Eighteen trials on a three-helix minibinder

The target is a PIR superfamily protein from Plasmodium ovale wallikeri, and the binder is a 64-residue minibinder.

Target sequence: MPGESSQALEGSPQFNQCDKIIVSKTDEVKEVCKKYLKYLDNSYTIWNEVKNGYDICILMNYWIYATLTGIYGSEKTSDNIDIAFSNFQLVWDNLVIDSIKRQFYERCKPNYEMFRHKD

Starting binder sequence: MKTLEELAEEIKKLLKKAMGSSGNESEEVVEKLAKLVQELIEQVDNPKEFFKLLAKITNDVYED

Here is the predicted structure of the unmutated complex.
């Protein structure tokens, strides 16, 4: 696993919030949650180089959707994807992070609305 | 297997198309973008470098 050299972010309390997720294929879905939080936390310091930060957040939401589609495979339903996104939103709601990071995390909060009615 | 440069260019092209779309085309474009981003994440194993590349791609879309 390439992350074994571990950025300073593994073991952070915010990643533990992903462990509270209980859904179909929950182990795989928890890892999507943790990976996304890892990416956001590692990218916070370069945010000033971004001219339009919402496009990046949109791309990350596309990535979440594609990854969930792969996890569920033939078991994919709009309900499974919606539930997974809802669980990610609960994780975001319970994050304990400083106010500067919170603005960034809230902008990139997982949002299923852009995919609604796509099934 | 696409190179990082090929992936970046495809993502940029699709982002420009999505920004000009009215909706009916967005589902196909969204799915293609999602797969390209997934491939990019798999190739760029460093989160900070991945985010820098995404930032460059999105900034380039607005330079046109």
């Amino acid at each position: 696993m390439p992350g074994e050299s571990s950025q300073a972010l593994e073991g952070s309390p915010q990643f533990n919030q992903c462990d509270k997720i209980i859904v179909s294929k929950t182990d795989e879905v928890k890892e999507v949650c943790k990976k996304y939080l890892k990416y956001l936390d590692n990218s916070y310091t370069i945010w000033n180089e971004v001219k339009n930060g919402y496009d990046i957040c949109i791309l990350m939401n596309y990535w979440i959707y594609a990854t969930l589609t792969g996890i569920y495979g033939s078991e994919k339903t709009s309900d499974n994807i919606d539930i997974a996104f809802s669980n990610f939103q609960l994780v975001w709601d319970n994050l304990v992070i400083d106010s500067i990071k919170r603005q960034f995390y809230e902008r990139c909060k997982p949002n299923y609305e852009m995919f609604r009615h796509k099934d | 297997m696409k190179t990082l440069e090929e992936l970046a260019e495809e993502i940029k092209k699709l982002l420009k198309k999505a920004m000009g779309s009215s909706g009916n085309e967005s589902e196909e474009v969204v799915e293609k973008l999602a797969k390209l981003v997934q491939e990019l994440i798999e190739q760029v194993d460093n989160p900070k470098e991945f985010f820098k590349l995404l930032a460059k791609i999105t900034n380039d879309v607005y330079e046109d």

Every structure and every outcome below is computed: each effect is read from an interface score given by a structure prediction model, and no experiment has confirmed any of them.

Trial 1 makes one change, Phe51 to His. It is predicted to render the binder far less potent at binding the target than the running best, which at this point is the starting design, so it is dropped. Phe51 sits on helix 3, against the target's Ser43, Trp47 and Ile56. With His51 the model settles on no pose it trusts. A likely reason is that histidine is too polar for a spot where phenylalanine rested largely on apolar surface.

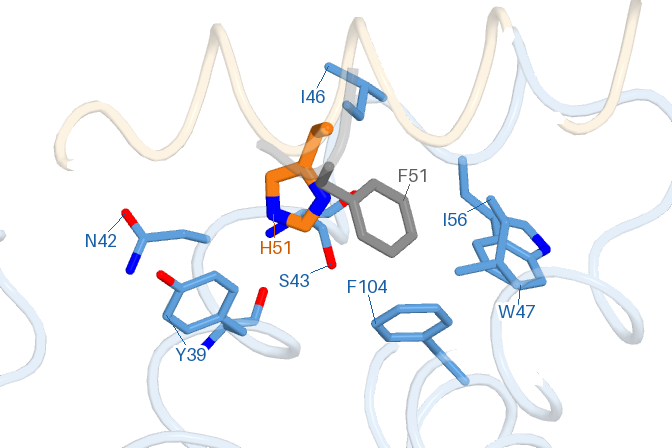
Close-up of Phe51 to His, with the old side chain in gray, the new one in orange and the target's residues, including Ser43, Trp47 and Ile56, in blue; the variant is laid onto the earlier design's pose. Dashes in these pictures mark polar contacts in a single prediction; the discussion ignores those that don't recur across predictions.

Trial 2 makes two changes on helix 3, Asn59 to Trp and Tyr62 to Ser. Computationally, the binder carrying both binds far less favorably than the running best, and neither is kept. Asn59 had hydrogen-bonded to the backbone of the target's Lys51, while Tyr62 touched Asn52 and both touched and hydrogen-bonded to Asp55. The double variant has no reliable predicted pose. Both changes probably give up polar partners, but this trial can't say which one matters more.

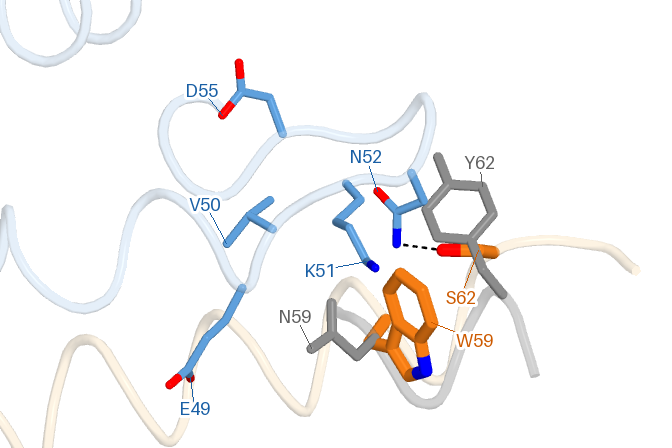
Close-up of Asn59 to Trp and Tyr62 to Ser, near the target's Lys51, Asn52 and Asp55.

Trial 3 changes only Asn59, this time to Tyr. Should it be made, recognition of the target is predicted to deteriorate, and the running best stands. Again the model finds no pose to rely on, so the new contacts are unknown. Asparagine is small and polar, and its hydrogen bond to the backbone of the target's Lys51 may be something a bulky aromatic ring can't replace.

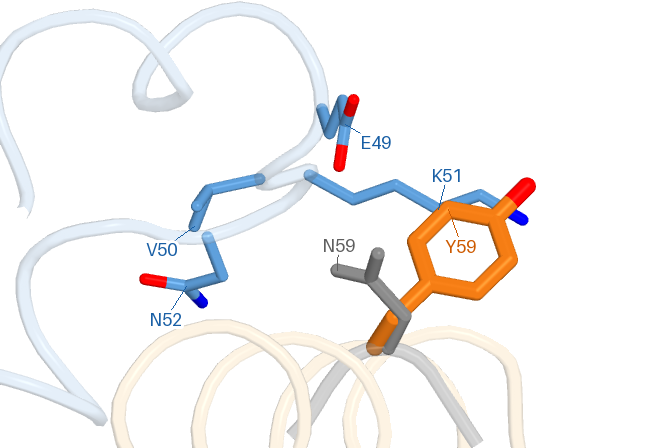
Close-up of Asn59 to Tyr, near the target's Glu49, Val50, Lys51 and Asn52, with the variant laid onto the earlier design's pose.

Trial 4 returns to position 51 with Phe51 to Met. In the model this variant behaves as an improved binder, and it becomes the running best. Met51 now rests on the target's Tyr39 and Ser43, giving up Trp47 and Ile56, while the binder's Leu33 gains contact with the target's Leu59. Methionine is apolar like phenylalanine but more flexible, which may let it settle better here than either ring tried.

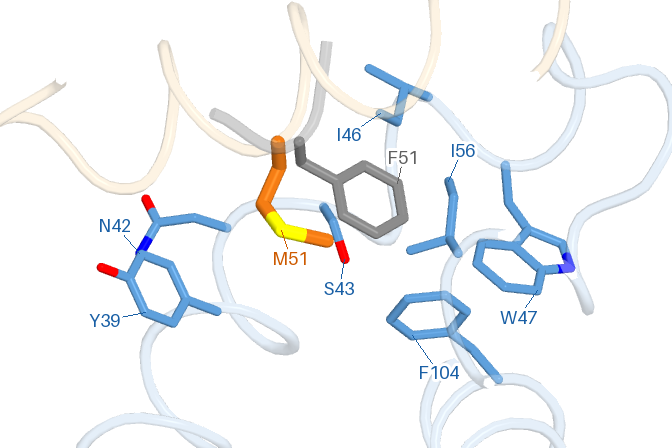
Close-up of Phe51 to Met, with the target's Tyr39, Ser43, Trp47 and Ile56 among the residues drawn.

Trial 5 changes Ile41 to Leu. For this variant, the predicted binding affinity declines sharply, and the change is discarded. Ile41, on helix 2, lies against the target's Tyr39 and Trp63. Leu41 keeps both and adds Lys35, while the binder's Pro47 loses its contact with the target's Lys38. The contacts don't account for so large a drop.

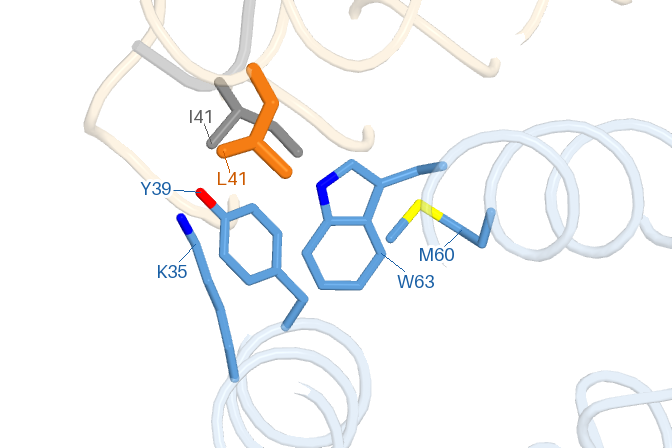
Close-up of Ile41 to Leu, with the target's Lys35, Tyr39, Met60 and Trp63.

Trial 6 pairs Ala34 to Val on helix 2 with Lys48 to Arg on helix 3. Together they are predicted to render the binder far less potent at binding the target than the running best, and neither is carried forward. Val34 touches the target's Tyr62, Tyr65 and Ala66, where Ala34 touched only Tyr62. Arg48 gains hydrogen bonds to Thr45 and to the backbone of Asn42. Elsewhere, the binder's Leu33 and Val37 both lose the target's Leu59. The added bulk at 34 may disturb the packing, though the pair leaves the blame unassigned.

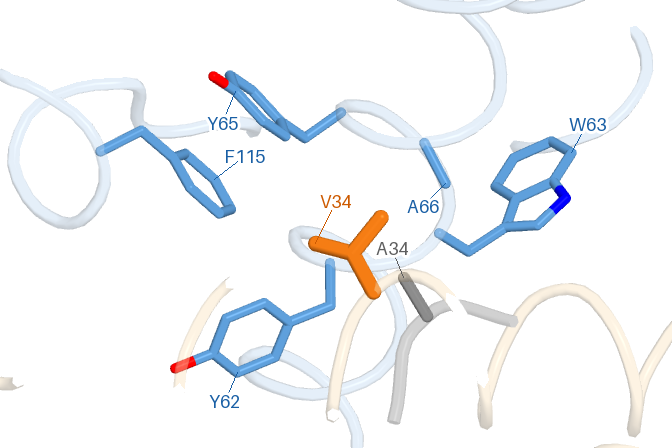
Close-up of Ala34 to Val, with the target's Tyr62, Trp63, Tyr65, Ala66 and Phe115.

Trial 7 changes Glu25 to Asp, in the loop between helices 1 and 2. Computationally, the binder carrying it binds comparably to the running best, which is left unchanged. Glu25 had hydrogen-bonded to the target's Tyr62, whereas the shorter Asp25 holds no steady contact with the target. That bond, it seems, contributes little.

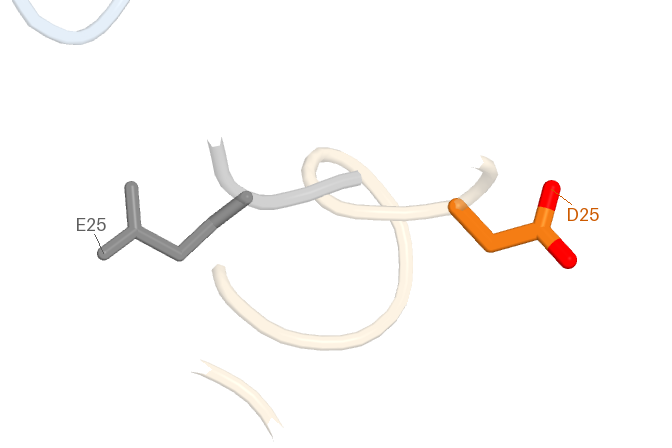
Close-up of Glu25 to Asp, with the old binder laid onto the new pose; no target residue is close enough to be drawn.

Trial 8 changes Ala34 to Gly. Should it be made, recognition of the target is predicted to improve, and the running best now carries Gly34. Ala34 had rested on the target's Tyr62; Gly34, with no side chain to speak of, makes only faint contact with Tyr62, Trp63 and Ala66. The gain may come from letting the helix sit more comfortably against these larger residues.

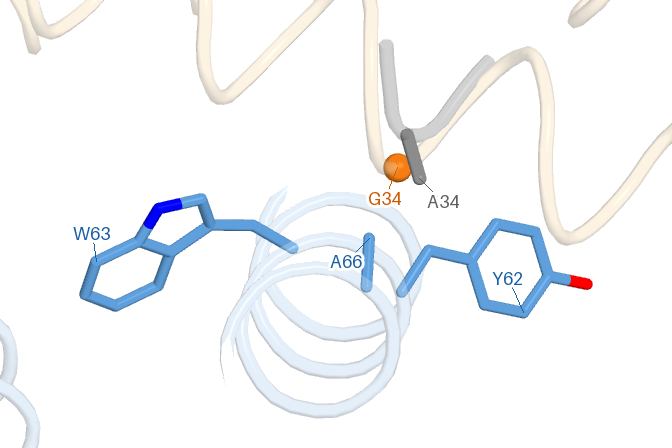
Close-up of Ala34 to Gly, with the target's Tyr62, Trp63 and Ala66.

Trial 9 changes Ile41 to Met. This variant behaves in the model as a binder equivalent to the running best, so Ile41 stays. Met41 holds on to the target's Tyr39 and Trp63 and also reaches Lys35. These are the same three neighbors Leu41 had, yet the prediction is very different, so a contact list alone is a poor guide at this position.

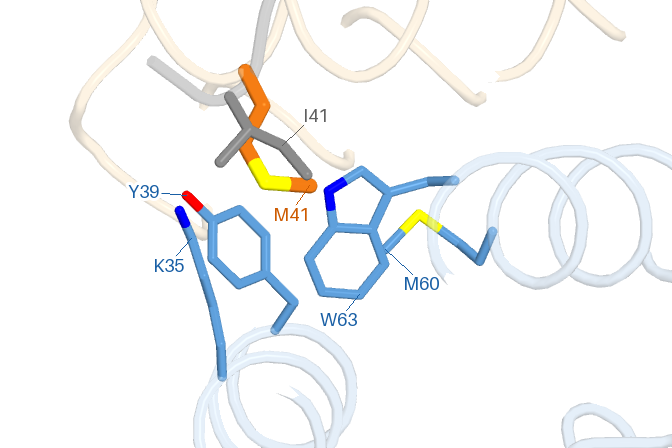
Close-up of Ile41 to Met, with the target's Lys35, Tyr39, Met60 and Trp63.

Trial 10 changes Leu33 to Arg, on helix 2. For this variant, the predicted binding affinity holds steady, and the running best is kept. Leu33 touched the target's Leu59 and Tyr62. Arg33 gives up Leu59 but stays on Tyr62 and adds a hydrogen bond to it. That bond, along with new contacts from the binder's Leu14, Leu15 and Val30, may offset the lost apolar contact.

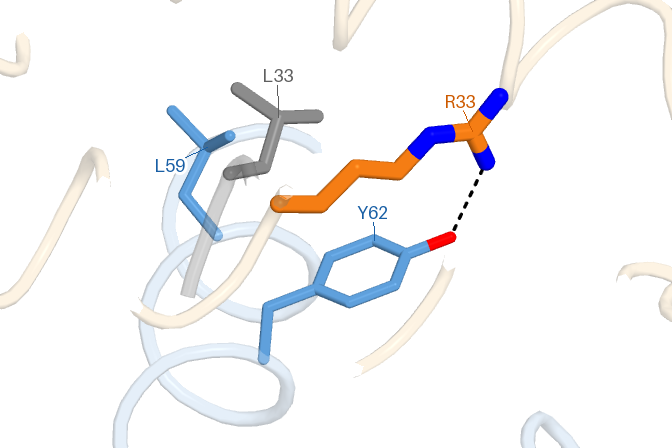
Close-up of Leu33 to Arg, with the target's Leu59 and Tyr62.

Trial 11 comes back to the loop with Glu25 to Pro. It is predicted to render the binder more potent at binding the target than the running best, and it is carried forward. Pro25 rests on the target's Tyr62, and its backbone hydrogen-bonds to His117. Next to it, the binder's Asn24 now touches Met114 and hydrogen-bonds to the backbone of Glu113 and Met114. Proline is rigid, which may help hold the loop in a useful shape.

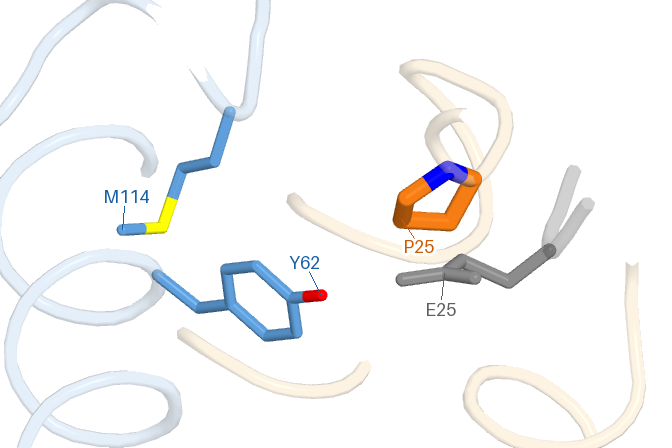
Close-up of Glu25 to Pro, with the target's Tyr62 and Met114.

Trial 12 changes Thr58 to Glu, on helix 3. Computationally, the binder carrying it binds unfavorably compared with the running best, and Thr58 is retained. Thr58 touched the target's Asp55 and Ile56. Glu58 gains hydrogen bonds to the backbone of Asn52, Gly53 and Ile56, but it also brings a negative charge close to Asp55, which is negative too. That repulsion is a plausible cost.

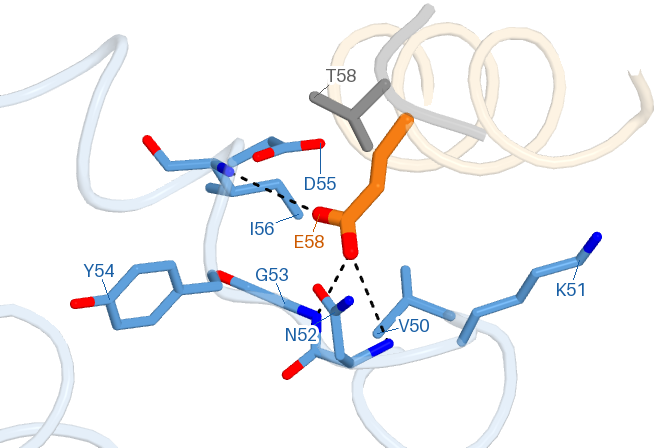
Close-up of Thr58 to Glu, with the target's Asn52, Gly53, Asp55 and Ile56 among the residues drawn.

Trial 13 changes Gly34 to Met. Should it be made, recognition of the target is predicted to deteriorate, and Gly34 stays. Met34 touches far more of the target than glycine did: Tyr62, Tyr65, Ala66 and Phe115. Meanwhile the binder's Asn24 loses its contacts with Glu113 and Met114. A long side chain here probably takes up room that the surrounding packing needs.

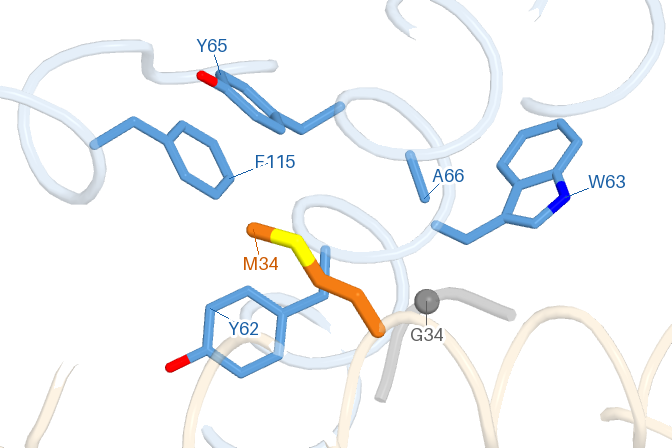
Close-up of Gly34 to Met, with the target's Tyr62, Trp63, Tyr65, Ala66 and Phe115.

Trial 14 changes Lys52 to Arg, on helix 3. In the model this variant behaves as a binder equivalent to the running best, which remains in place. Lys52 had only a light touch on the target's Ile46, while Arg52 forms a salt bridge with Glu49. The positive charge is the same in both, and the new pairing brings no predicted gain.

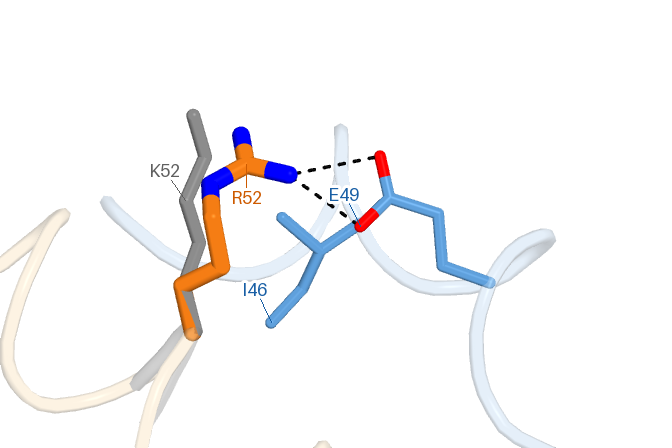
Close-up of Lys52 to Arg, with the target's Ile46 and Glu49.

Trial 15 changes Ile41 to Tyr. For this variant, the predicted binding affinity declines sharply, and the change is not kept. Tyr41 still touches the target's Tyr39 but loses Trp63. Nearby, the binder's Met51 lets go of Tyr39, and Leu54 lets go of Leu59 and Met60. The large ring probably crowds its neighbors out of place.

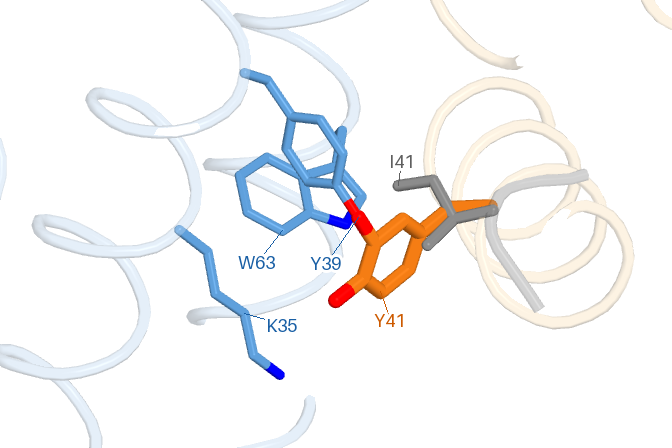
Close-up of Ile41 to Tyr, with the target's Lys35, Tyr39 and Trp63.

Trial 16 changes Glu31 to Val, on helix 2. It is predicted to render the binder equally potent at binding the target, and the running best keeps Glu31. That residue touched the target's Tyr65 and Thr69 and formed a salt bridge with Lys76. Val31 keeps only Tyr65, and Asn24 again loses Glu113 and Met114. Apolar contact with Tyr65 may make up for the lost charge pairing.

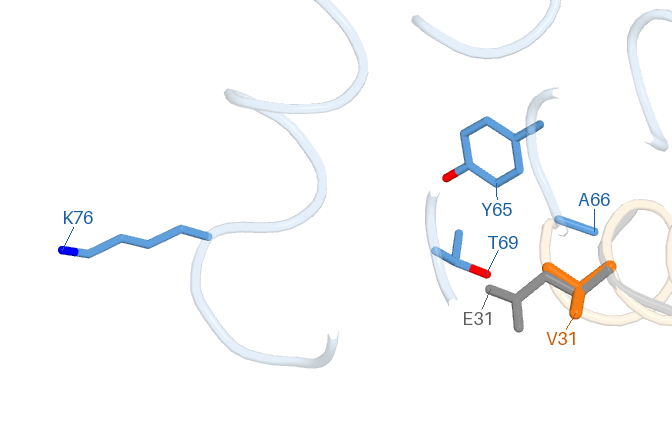
Close-up of Glu31 to Val, with the target's Tyr65, Ala66, Thr69 and Lys76.

Trial 17 makes two changes, Glu31 to Leu and Leu54 to Ser. Computationally, the binder carrying both binds favorably compared with the running best, and both are carried forward. Leu31 gives up the salt bridge with Lys76 but lies along the target's Tyr65, Ala66 and Thr69. On helix 3, Leu54 had rested on Leu59 and Met60, and Ser54 only grazes Ile56 and Leu59. Leucine's apolar reach may help, but no trial separates the two changes.

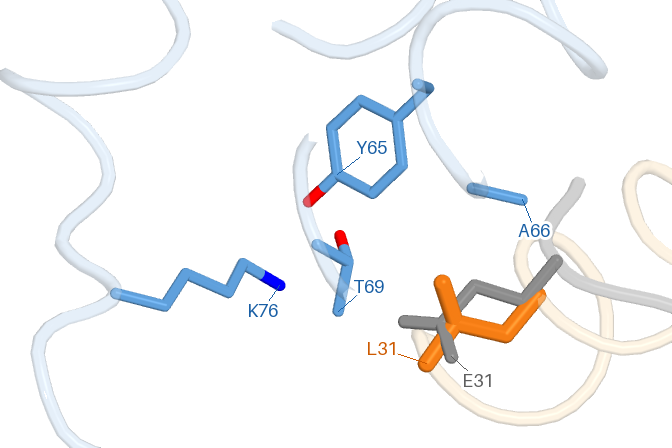
Close-up of Glu31 to Leu, with the target's Tyr65, Ala66, Thr69 and Lys76.

Trial 18 changes Asn24 to Arg, in the loop. Should it be made, recognition of the target is predicted to continue unaltered, and Asn24 stays. Asn24 hydrogen-bonded to the target's His117 and to the backbone of Lys118. Arg24 instead hydrogen-bonds to Tyr65 and to the backbone of Phe115, and touches Phe115, Arg116 and His117. One set of polar contacts appears to stand in for the other.

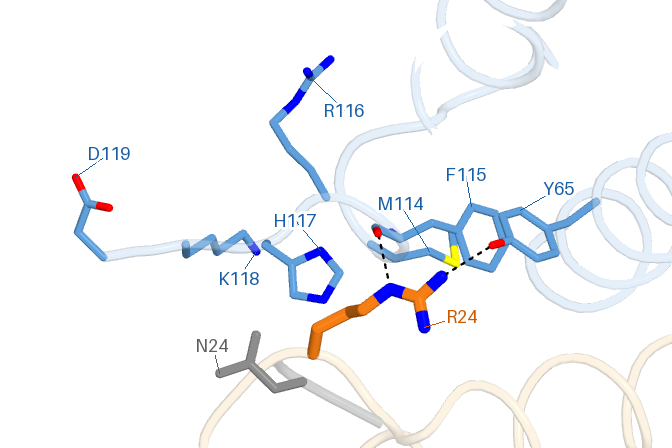
Close-up of Asn24 to Arg, with the target's Tyr65, Phe115, Arg116, His117 and Lys118 among the residues drawn.

The overall best is therefore the design from trial 17, predicted to bind far better than the starting design. It carries Pro25, Leu31, Gly34, Met51 and Ser54.

Final binder sequence: MKTLEELAEEIKKLLKKAMGSSGNPSEEVVLKLGKLVQELIEQVDNPKEFMKLSAKITNDVYED

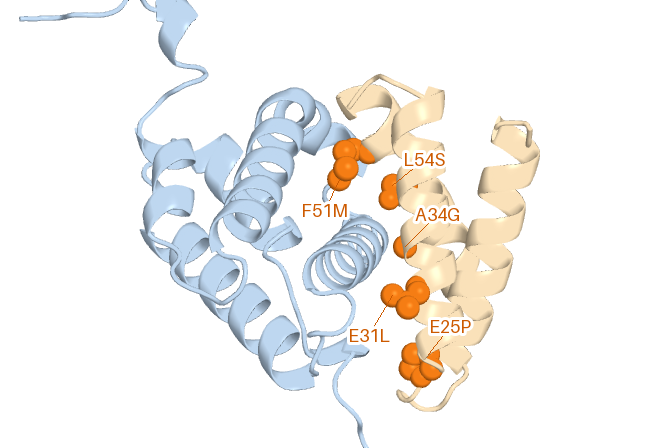
The whole final complex, with the target in pale blue, the binder in pale orange, and the side chains that differ from the start shown as orange spheres.

What does this target want from a binder? The predictions favor an apolar face on helix 2, where Val30, Val37 and Ile41 meet the target's Leu59, Tyr62, Trp63 and Phe115. Of these, only position 41 was tested: isoleucine or methionine suits it, while leucine and tyrosine are predicted to cost a great deal. Position 34 favors glycine. Alanine ranks below it, methionine is worse, and valine did badly in a pair.

On helix 3, position 51 favors flexible, apolar methionine over phenylalanine, and histidine is best avoided. Position 59 favors small, polar asparagine over a bulky aromatic. Near the target's Asp55, threonine at 58 is favored over glutamate, whose negative charge is a likely liability. Position 52 accepts either lysine or arginine beside Glu49.

In the loop, proline is favored at 25, while 24 takes asparagine or arginine equally well. Position 33 tolerates leucine or arginine. Position 31 can lose its charge without predicted harm, and leucine there came with a gain, though it arrived together with Ser54, so the credit remains shared.